Q: The target is starvation-inducible protein from an unclassified Methylophaga.

Target sequence: MKNLLYFFVIFISACSTNNQLHSAIQFPPEQDVTLAHVLLENSGHYVGQTVRWGGKIINVSNQQGELAVEVEQFPLNRYGFPLQKLGSNGRFIAQGITNITAETLQPGLFITFSAMIDSETTKTIKRKDTVLPILKVQQSHLWPYRIANGKAYPSTGQEYQHHYMHMPSNY

Starting minibinder: EYTEDDVEDIFLLAFEVFDAGSPEKKKELMKKLKDKIKKYGIDEDDPVFKNIMAIFEEINGPEAAQELLKMLQ

All structures and binding effects here are computed predictions, not measurements.

Round 1 is Ala54Trp/Glu58Lys, in the binder's third helix. Ala54 rests against target Pro144 and Tyr160, while Glu58 touches target Gln20 and Pro144 and hydrogen-bonds to His141 and, through its backbone, Asn18. Would the pair be worth keeping?

A: No, predicted binding declines. The variant has no reliable placement on the target. Tryptophan may crowd a small space, or lysine may spoil the His141 bond, but the effects cannot be separated.

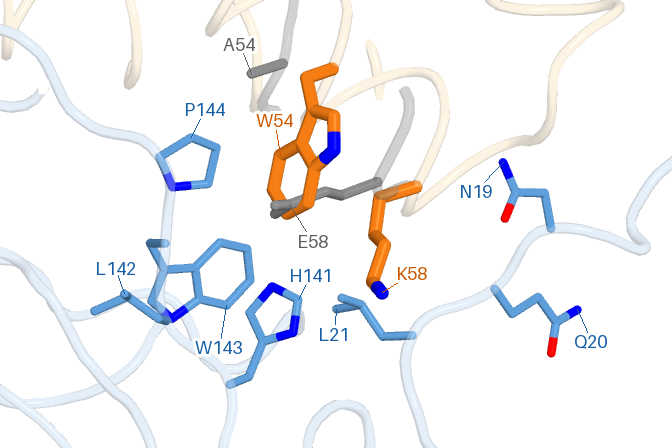
Ala54Trp/Glu58Lys near target Gln20, His141 and Pro144, with old side chains gray, new ones orange and target residues blue. These views use one predicted model apiece and draw its polar contacts as dashes; the text counts only contacts that most of the models share.

Q: Round 2 is Glu8Arg/Glu57Phe. Glu8, in the first helix, hydrogen-bonds to the backbone of target Gln84 and Lys85; Glu57, in the third, touches target His163. Does this variant bind more tightly than the running best, still the starting design?

A: No, binding is predicted to be weaker, and its position is uncertain. Arginine probably cannot replace glutamate's backbone bonds, though Glu57Phe could also contribute.

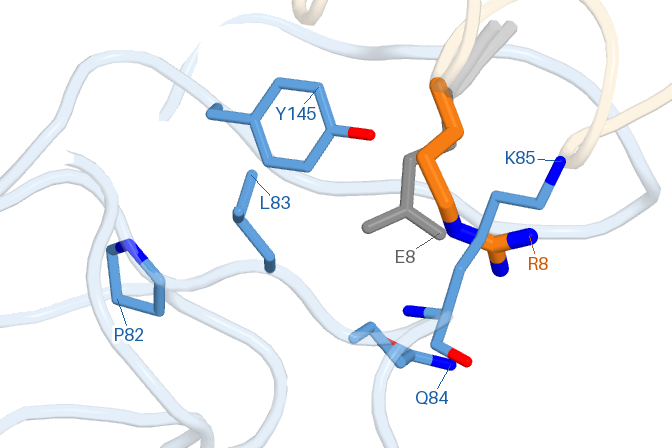
Glu8Arg laid onto the earlier pose, beside target Gln84 and Lys85.

Q: Round 3 is Asp19Pro. This first-helix aspartate forms a salt bridge with target Arg78 and a hydrogen bond with Tyr79. Is binding up, down or flat?

A: Down, in the prediction, with no dependable bound arrangement. Proline's side chain can make neither interaction and may also distort the helix.

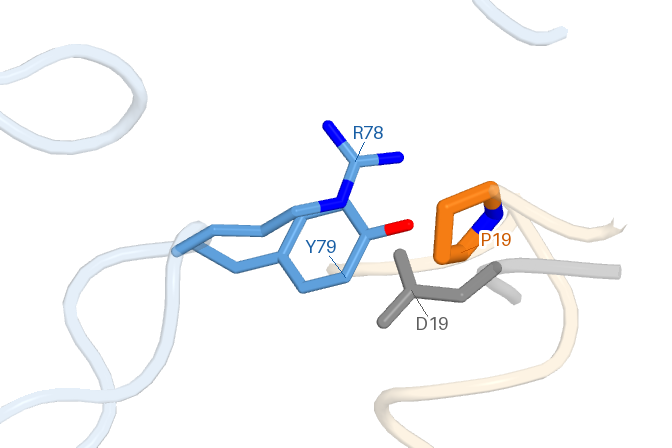
Asp19Pro laid onto the earlier pose, beside target Arg78 and Tyr79.

Q: Round 4 is Glu8Arg alone, replacing the glutamate that holds the backbone of target Gln84 and Lys85. Is it worth adopting?

A: No, computed binding declines, and the binder finds no clear placement. This mutation is therefore harmful by itself. Likely a carboxylate is needed to accept hydrogen bonds from the backbone, while arginine brings a donor group and a positive charge near target Lys85.

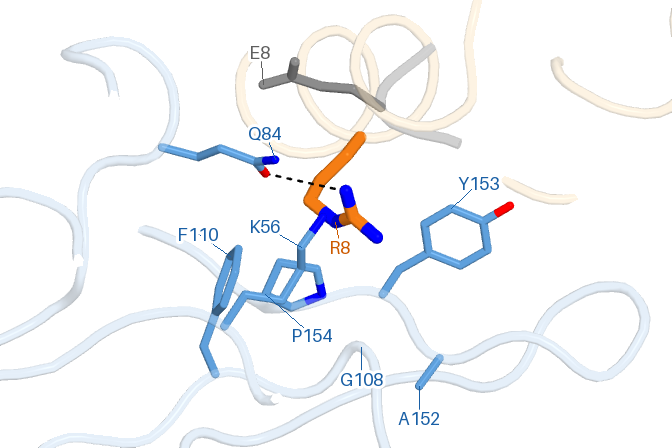
Glu8Arg with target residues including Gln84, Phe110 and Tyr153.

Q: Round 5 is Lys26Ala, at a second-helix position with no consistent target contact. Does it bind more tightly than the running best?

A: No, predicted binding is essentially unchanged, so the starting design stays. Ala26 grazes target Leu4 and Phe8. Binder Phe18, Pro23 and Lys27 pick up target Phe11, Phe8 and Leu4, respectively, while Glu58 loses target Gln20. Touching this greasy N-terminal stretch apparently brings little net benefit.

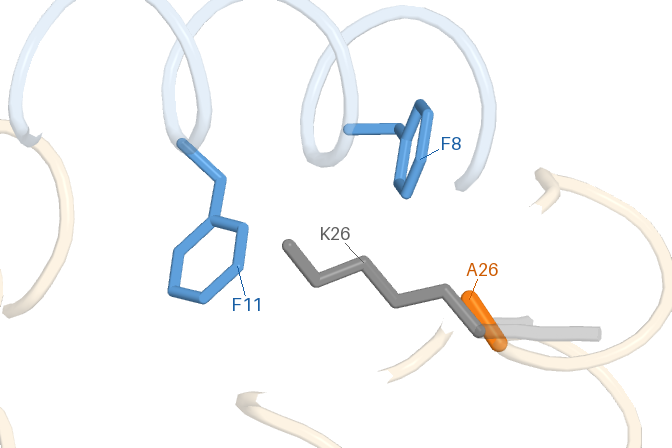
Lys26Ala near target Phe8 and Phe11.

Q: Round 6 is Glu4Tyr/Asp5Glu, early in the first helix. Glu4 lies against target Ile147, and Asp5 just brushes target Lys85. Up, down or flat?

A: Down, by prediction, with the complex too uncertain to assign new contacts. Tyrosine may fit poorly at position 4, but neither mutation appears alone.

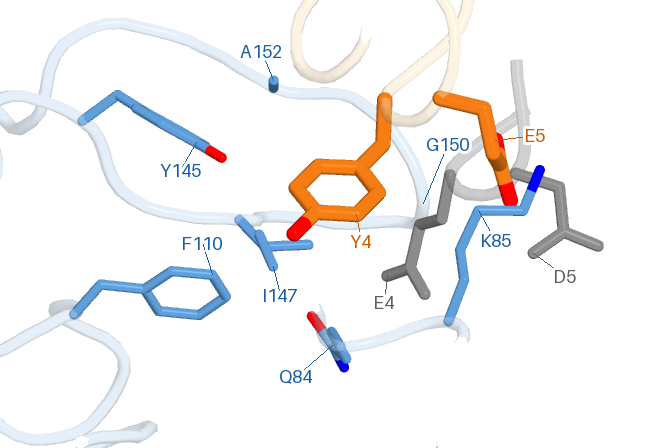
Glu4Tyr/Asp5Glu near target Gln84, Lys85 and Ile147.

Q: Round 7 is Phe11Val/Lys50Phe. Binder Phe11, in the first helix, leans on target Tyr145; Lys50, in the third, hardly reaches target Tyr164. Would these be worth keeping?

A: Yes, predicted binding improves greatly, making this the running best. Val11 contacts target Phe81 and Tyr145, and Phe50 nestles among target Tyr160, Gln161, Tyr164 and Met165. The binder shifts: Glu4 gains a hydrogen bond to the backbone of target Gly150 and Glu8 meets target Leu83, while third-helix contacts with target Trp143, Gln20 and Tyr79 disappear. Plausibly the new ring suits the aromatic patch and the smaller valine lets the first helix settle, but the credit belongs to the pair.

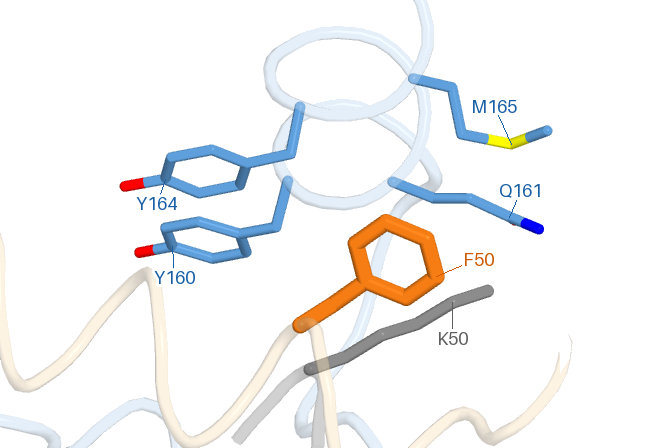
Lys50Phe among target Tyr160, Gln161, Tyr164 and Met165.

Q: Round 8 adds Glu8Ile/Ala54Val. Glu8 touches target Leu83 and still bonds to the Gln84 and Lys85 backbone; Ala54 sits against target Pro144 and Tyr160. Is binding tighter than in the running best?

A: No, it is predicted to be far weaker, without a credible docking position. Isoleucine's side chain cannot hydrogen-bond, and branched valine may crowd the space that alanine fills. Either could be responsible.

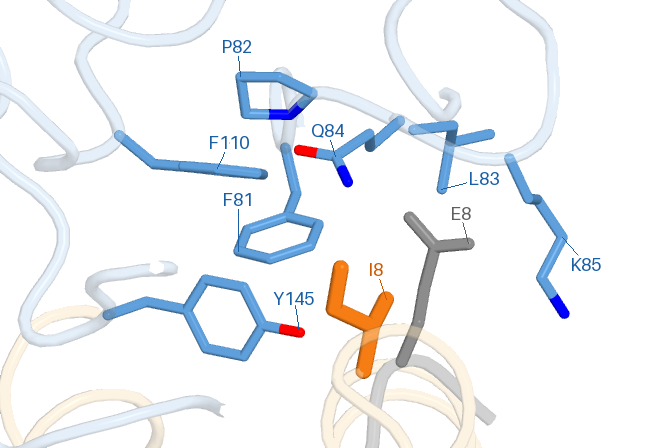
Glu8Ile laid onto the earlier pose, near target Leu83, Gln84 and Lys85.

Q: Round 9 is Ala65Leu, in the fourth helix, where alanine only skims target Tyr164. Does binding go up, go down or stay flat?

A: Modelled binding goes down. Leu65 makes fuller contact with Tyr164, but binder Glu4 loses its bond to target Gly150, Phe50 loses target Met165, and Asn51 loses target Pro154. Added bulk here may nudge the rest of the interface out of place.

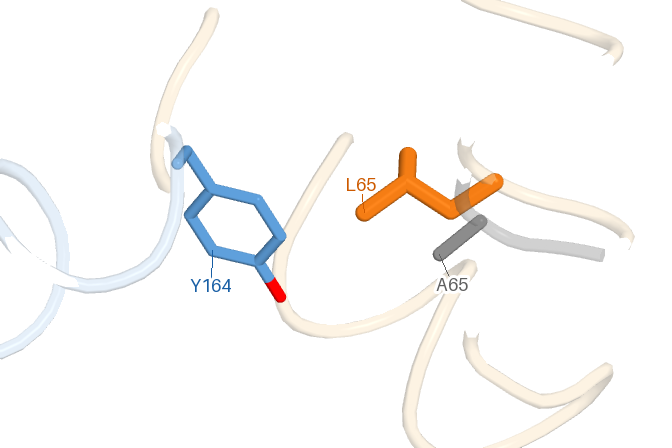
Ala65Leu beside target Tyr164.

Q: Round 10 is Leu69Lys, also in the fourth helix. The leucine lightly touches target Tyr164 and Met167. Is this one to keep?

A: No, expected binding declines. Lys69 makes no lasting contact, and binder Phe50, Met53 and Ala54 lose interactions with target Met165, Tyr164 and Tyr160, respectively. A charge may be unwelcome at the edge of this largely nonpolar patch.

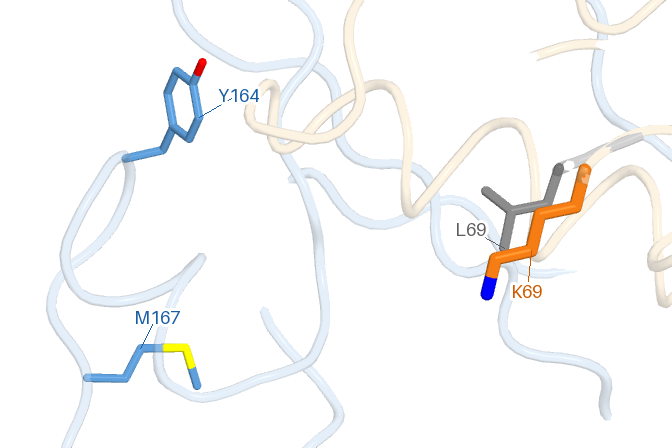
Leu69Lys near target Tyr164 and Met167.

Q: Round 11 is Asp5Tyr/Leu69Tyr. Asp5 now rests on target Lys85, and Leu69 brushes target Tyr164 and Met167. Does the variant bind more tightly than the running best?

A: Yes, it is predicted to bind more tightly, and both mutations carry forward. Tyr5 lies against target Gln84 and Lys85, and the backbone of binder Glu8 gains a hydrogen bond to target Tyr145. Tyr69 has no consistent contact here. That suggests the broader surface of Tyr5 helps, although its effect is not isolated.

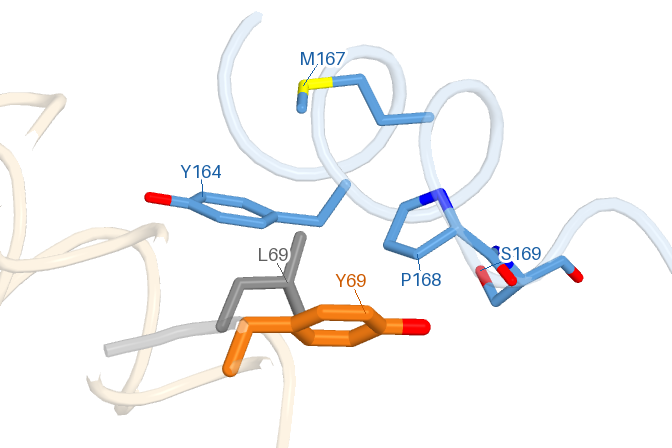
Leu69Tyr near target Tyr164, Met167 and Pro168.

Q: Round 12 is Glu8Gly. Glu8 contacts target Leu83, bonds to the Gln84 and Lys85 backbone, and has that new link to Tyr145. Up, down or flat?

A: Sharply down in the prediction, with no trustworthy placement. Glycine adds neither bulk nor positive charge, so losing the carboxylate looks like the problem it shares with arginine and isoleucine. It may also loosen the helix.

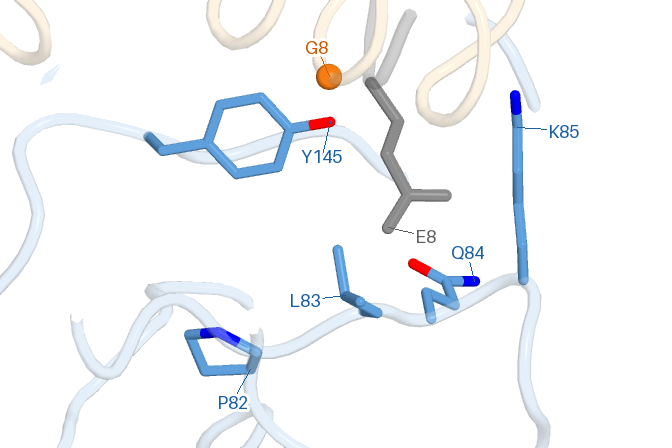
Glu8Gly laid onto the earlier pose, near target Gln84, Lys85 and Tyr145.

Q: Round 13 is Glu8Arg/Phe15Leu. Glu8 grips the same target backbone, while Phe15, farther along the first helix, meets target Tyr79, Phe81 and Trp143. Would adopting them help?

A: No, computed binding falls steeply, and no clear complex emerges. Glu8Arg is already unfavorable alone in round 4. Leucine may cover the aromatic cluster less well, but its share is unknown.

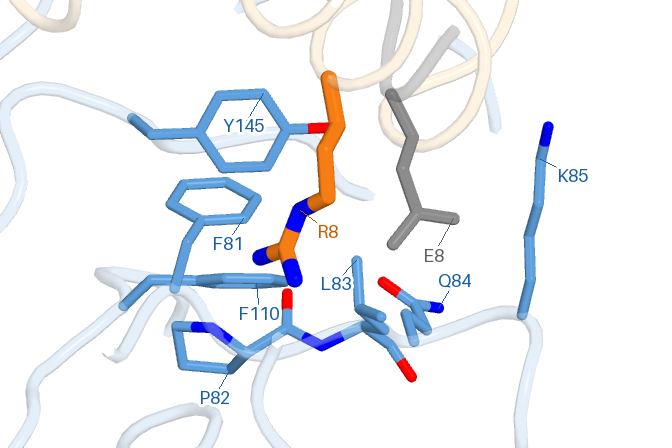
Glu8Arg laid onto the earlier pose, near target Leu83, Gln84 and Lys85.

Q: Round 14 is Leu12Phe, where the first helix presses on target Leu83. Is it tighter than the running best?

A: No, predicted binding is much weaker, and the binder's position becomes uncertain. Both side chains are hydrophobic, so the likely trouble is shape: a larger, rigid ring may not fit.

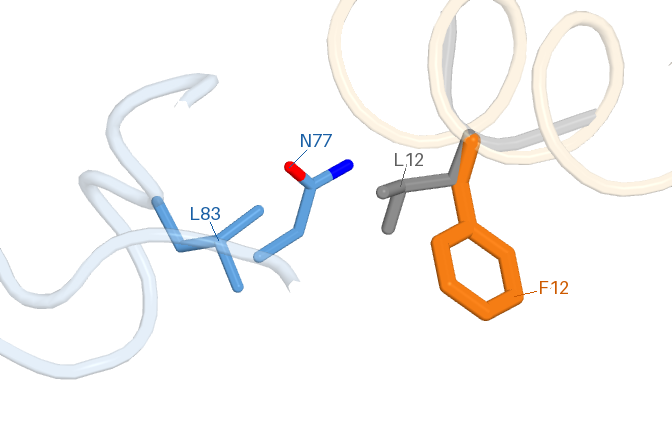
Leu12Phe laid onto the earlier pose, beside target Asn77 and Leu83.

Q: Round 15 is Val7Ile/Asn51Trp. First-helix Val7 touches target Tyr145; third-helix Asn51 makes glancing contact with target Pro144, Tyr145, Arg146, Tyr153 and Ser155. Which way does binding move, if at all?

A: Far down, as modelled. Trp51 lies against target Pro144, Tyr145 and Arg146 and hydrogen-bonds to the backbone there, but the binder shifts. Ile7 has no stable contact, Glu4 loses its Ile147 contact and Gly150 bond on the target, and Glu8 loses its bond to target Tyr145. Tryptophan may pry the first helix away, though isoleucine could contribute.

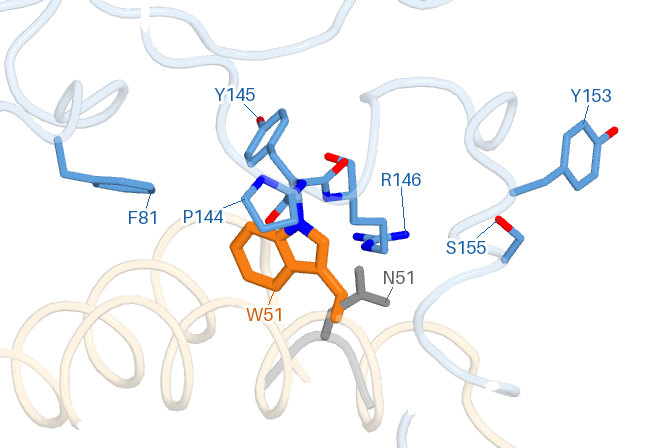
Asn51Trp near target Pro144, Tyr145 and Arg146.

Q: Round 16 is Ile55Met, in the third helix, where isoleucine sits on target Pro144 and Tyr145. Would it be worth keeping?

A: Yes, predicted binding improves, and it joins the running best. Met55 keeps those contacts and reaches target Phe81 and Trp143, although binder Glu4 and Glu58 lose hydrogen bonds to the backbone of target Gly150 and Gln20. The flexible, unbranched chain probably fits better among the aromatic rings.

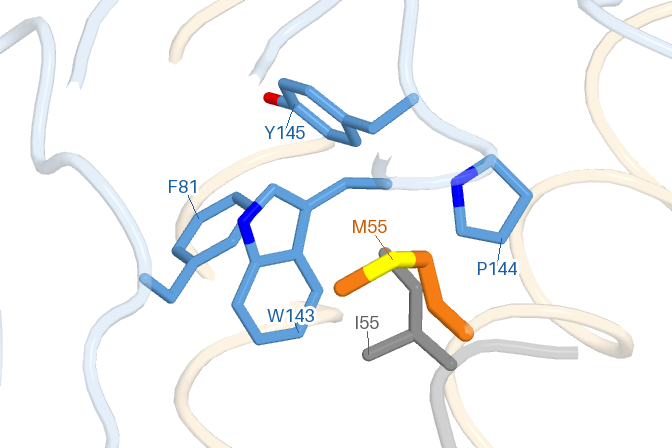
Ile55Met among target Phe81, Trp143, Pro144 and Tyr145.

Q: Which design is best overall?

A: The one carrying Asp5Tyr/Phe11Val/Lys50Phe/Ile55Met/Leu69Tyr. It is predicted to bind far better than the start, with a confidently modelled interface.

Its sequence is: EYTEYDVEDIVLLAFEVFDAGSPEKKKELMKKLKDKIKKYGIDEDDPVFFNIMAMFEEINGPEAAQELYKMLQ

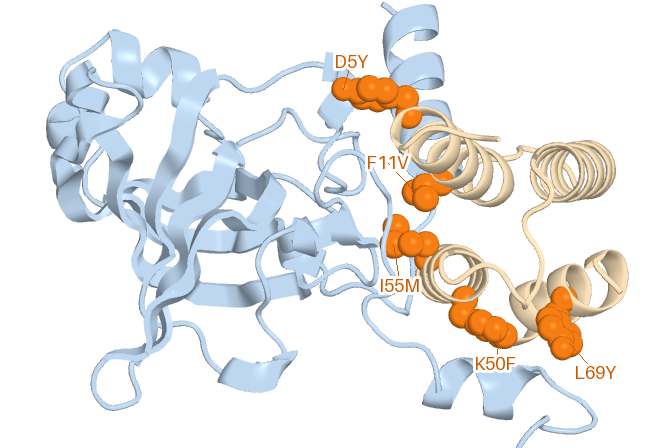
The final complex, with the target pale blue, the binder pale orange and side chains that differ from the start as orange spheres.

Q: What does this target want from a binder?

A: The predictions favor a hydrophobic center flanked by acidic anchors, mostly on the first and third helices. Binder Glu8 has the strongest support, bonding to the backbone of target Gln84 and Lys85. Asp19 pairs with target Arg78 and Tyr79. Asp9 and Glu58 also engage target Lys85 and His141, though their individual value is untested.

In the center, they favor binder Val11, Phe15 and flexible Met55 against the target's cluster of Tyr79, Phe81, Trp143 and Tyr145, with Leu12 on target Leu83 and small Ala54 on target Pro144. At the edges, aromatic residues appear welcome: Tyr5 on target Gln84 and Lys85, Phe50 on Tyr160 and Gln161, and Tyr69, which reaches Tyr164 in the final model. The evidence for these three and Val11 comes only from paired mutations.

The predictions disfavor replacing Glu8, or placing proline at 19, phenylalanine at 12, leucine at 65 or lysine at 69. Less certainly, they disfavor extra bulk at 51 and 54. A larger side chain can gain contacts locally and still weaken predicted binding when the rest of the interface loses its fit.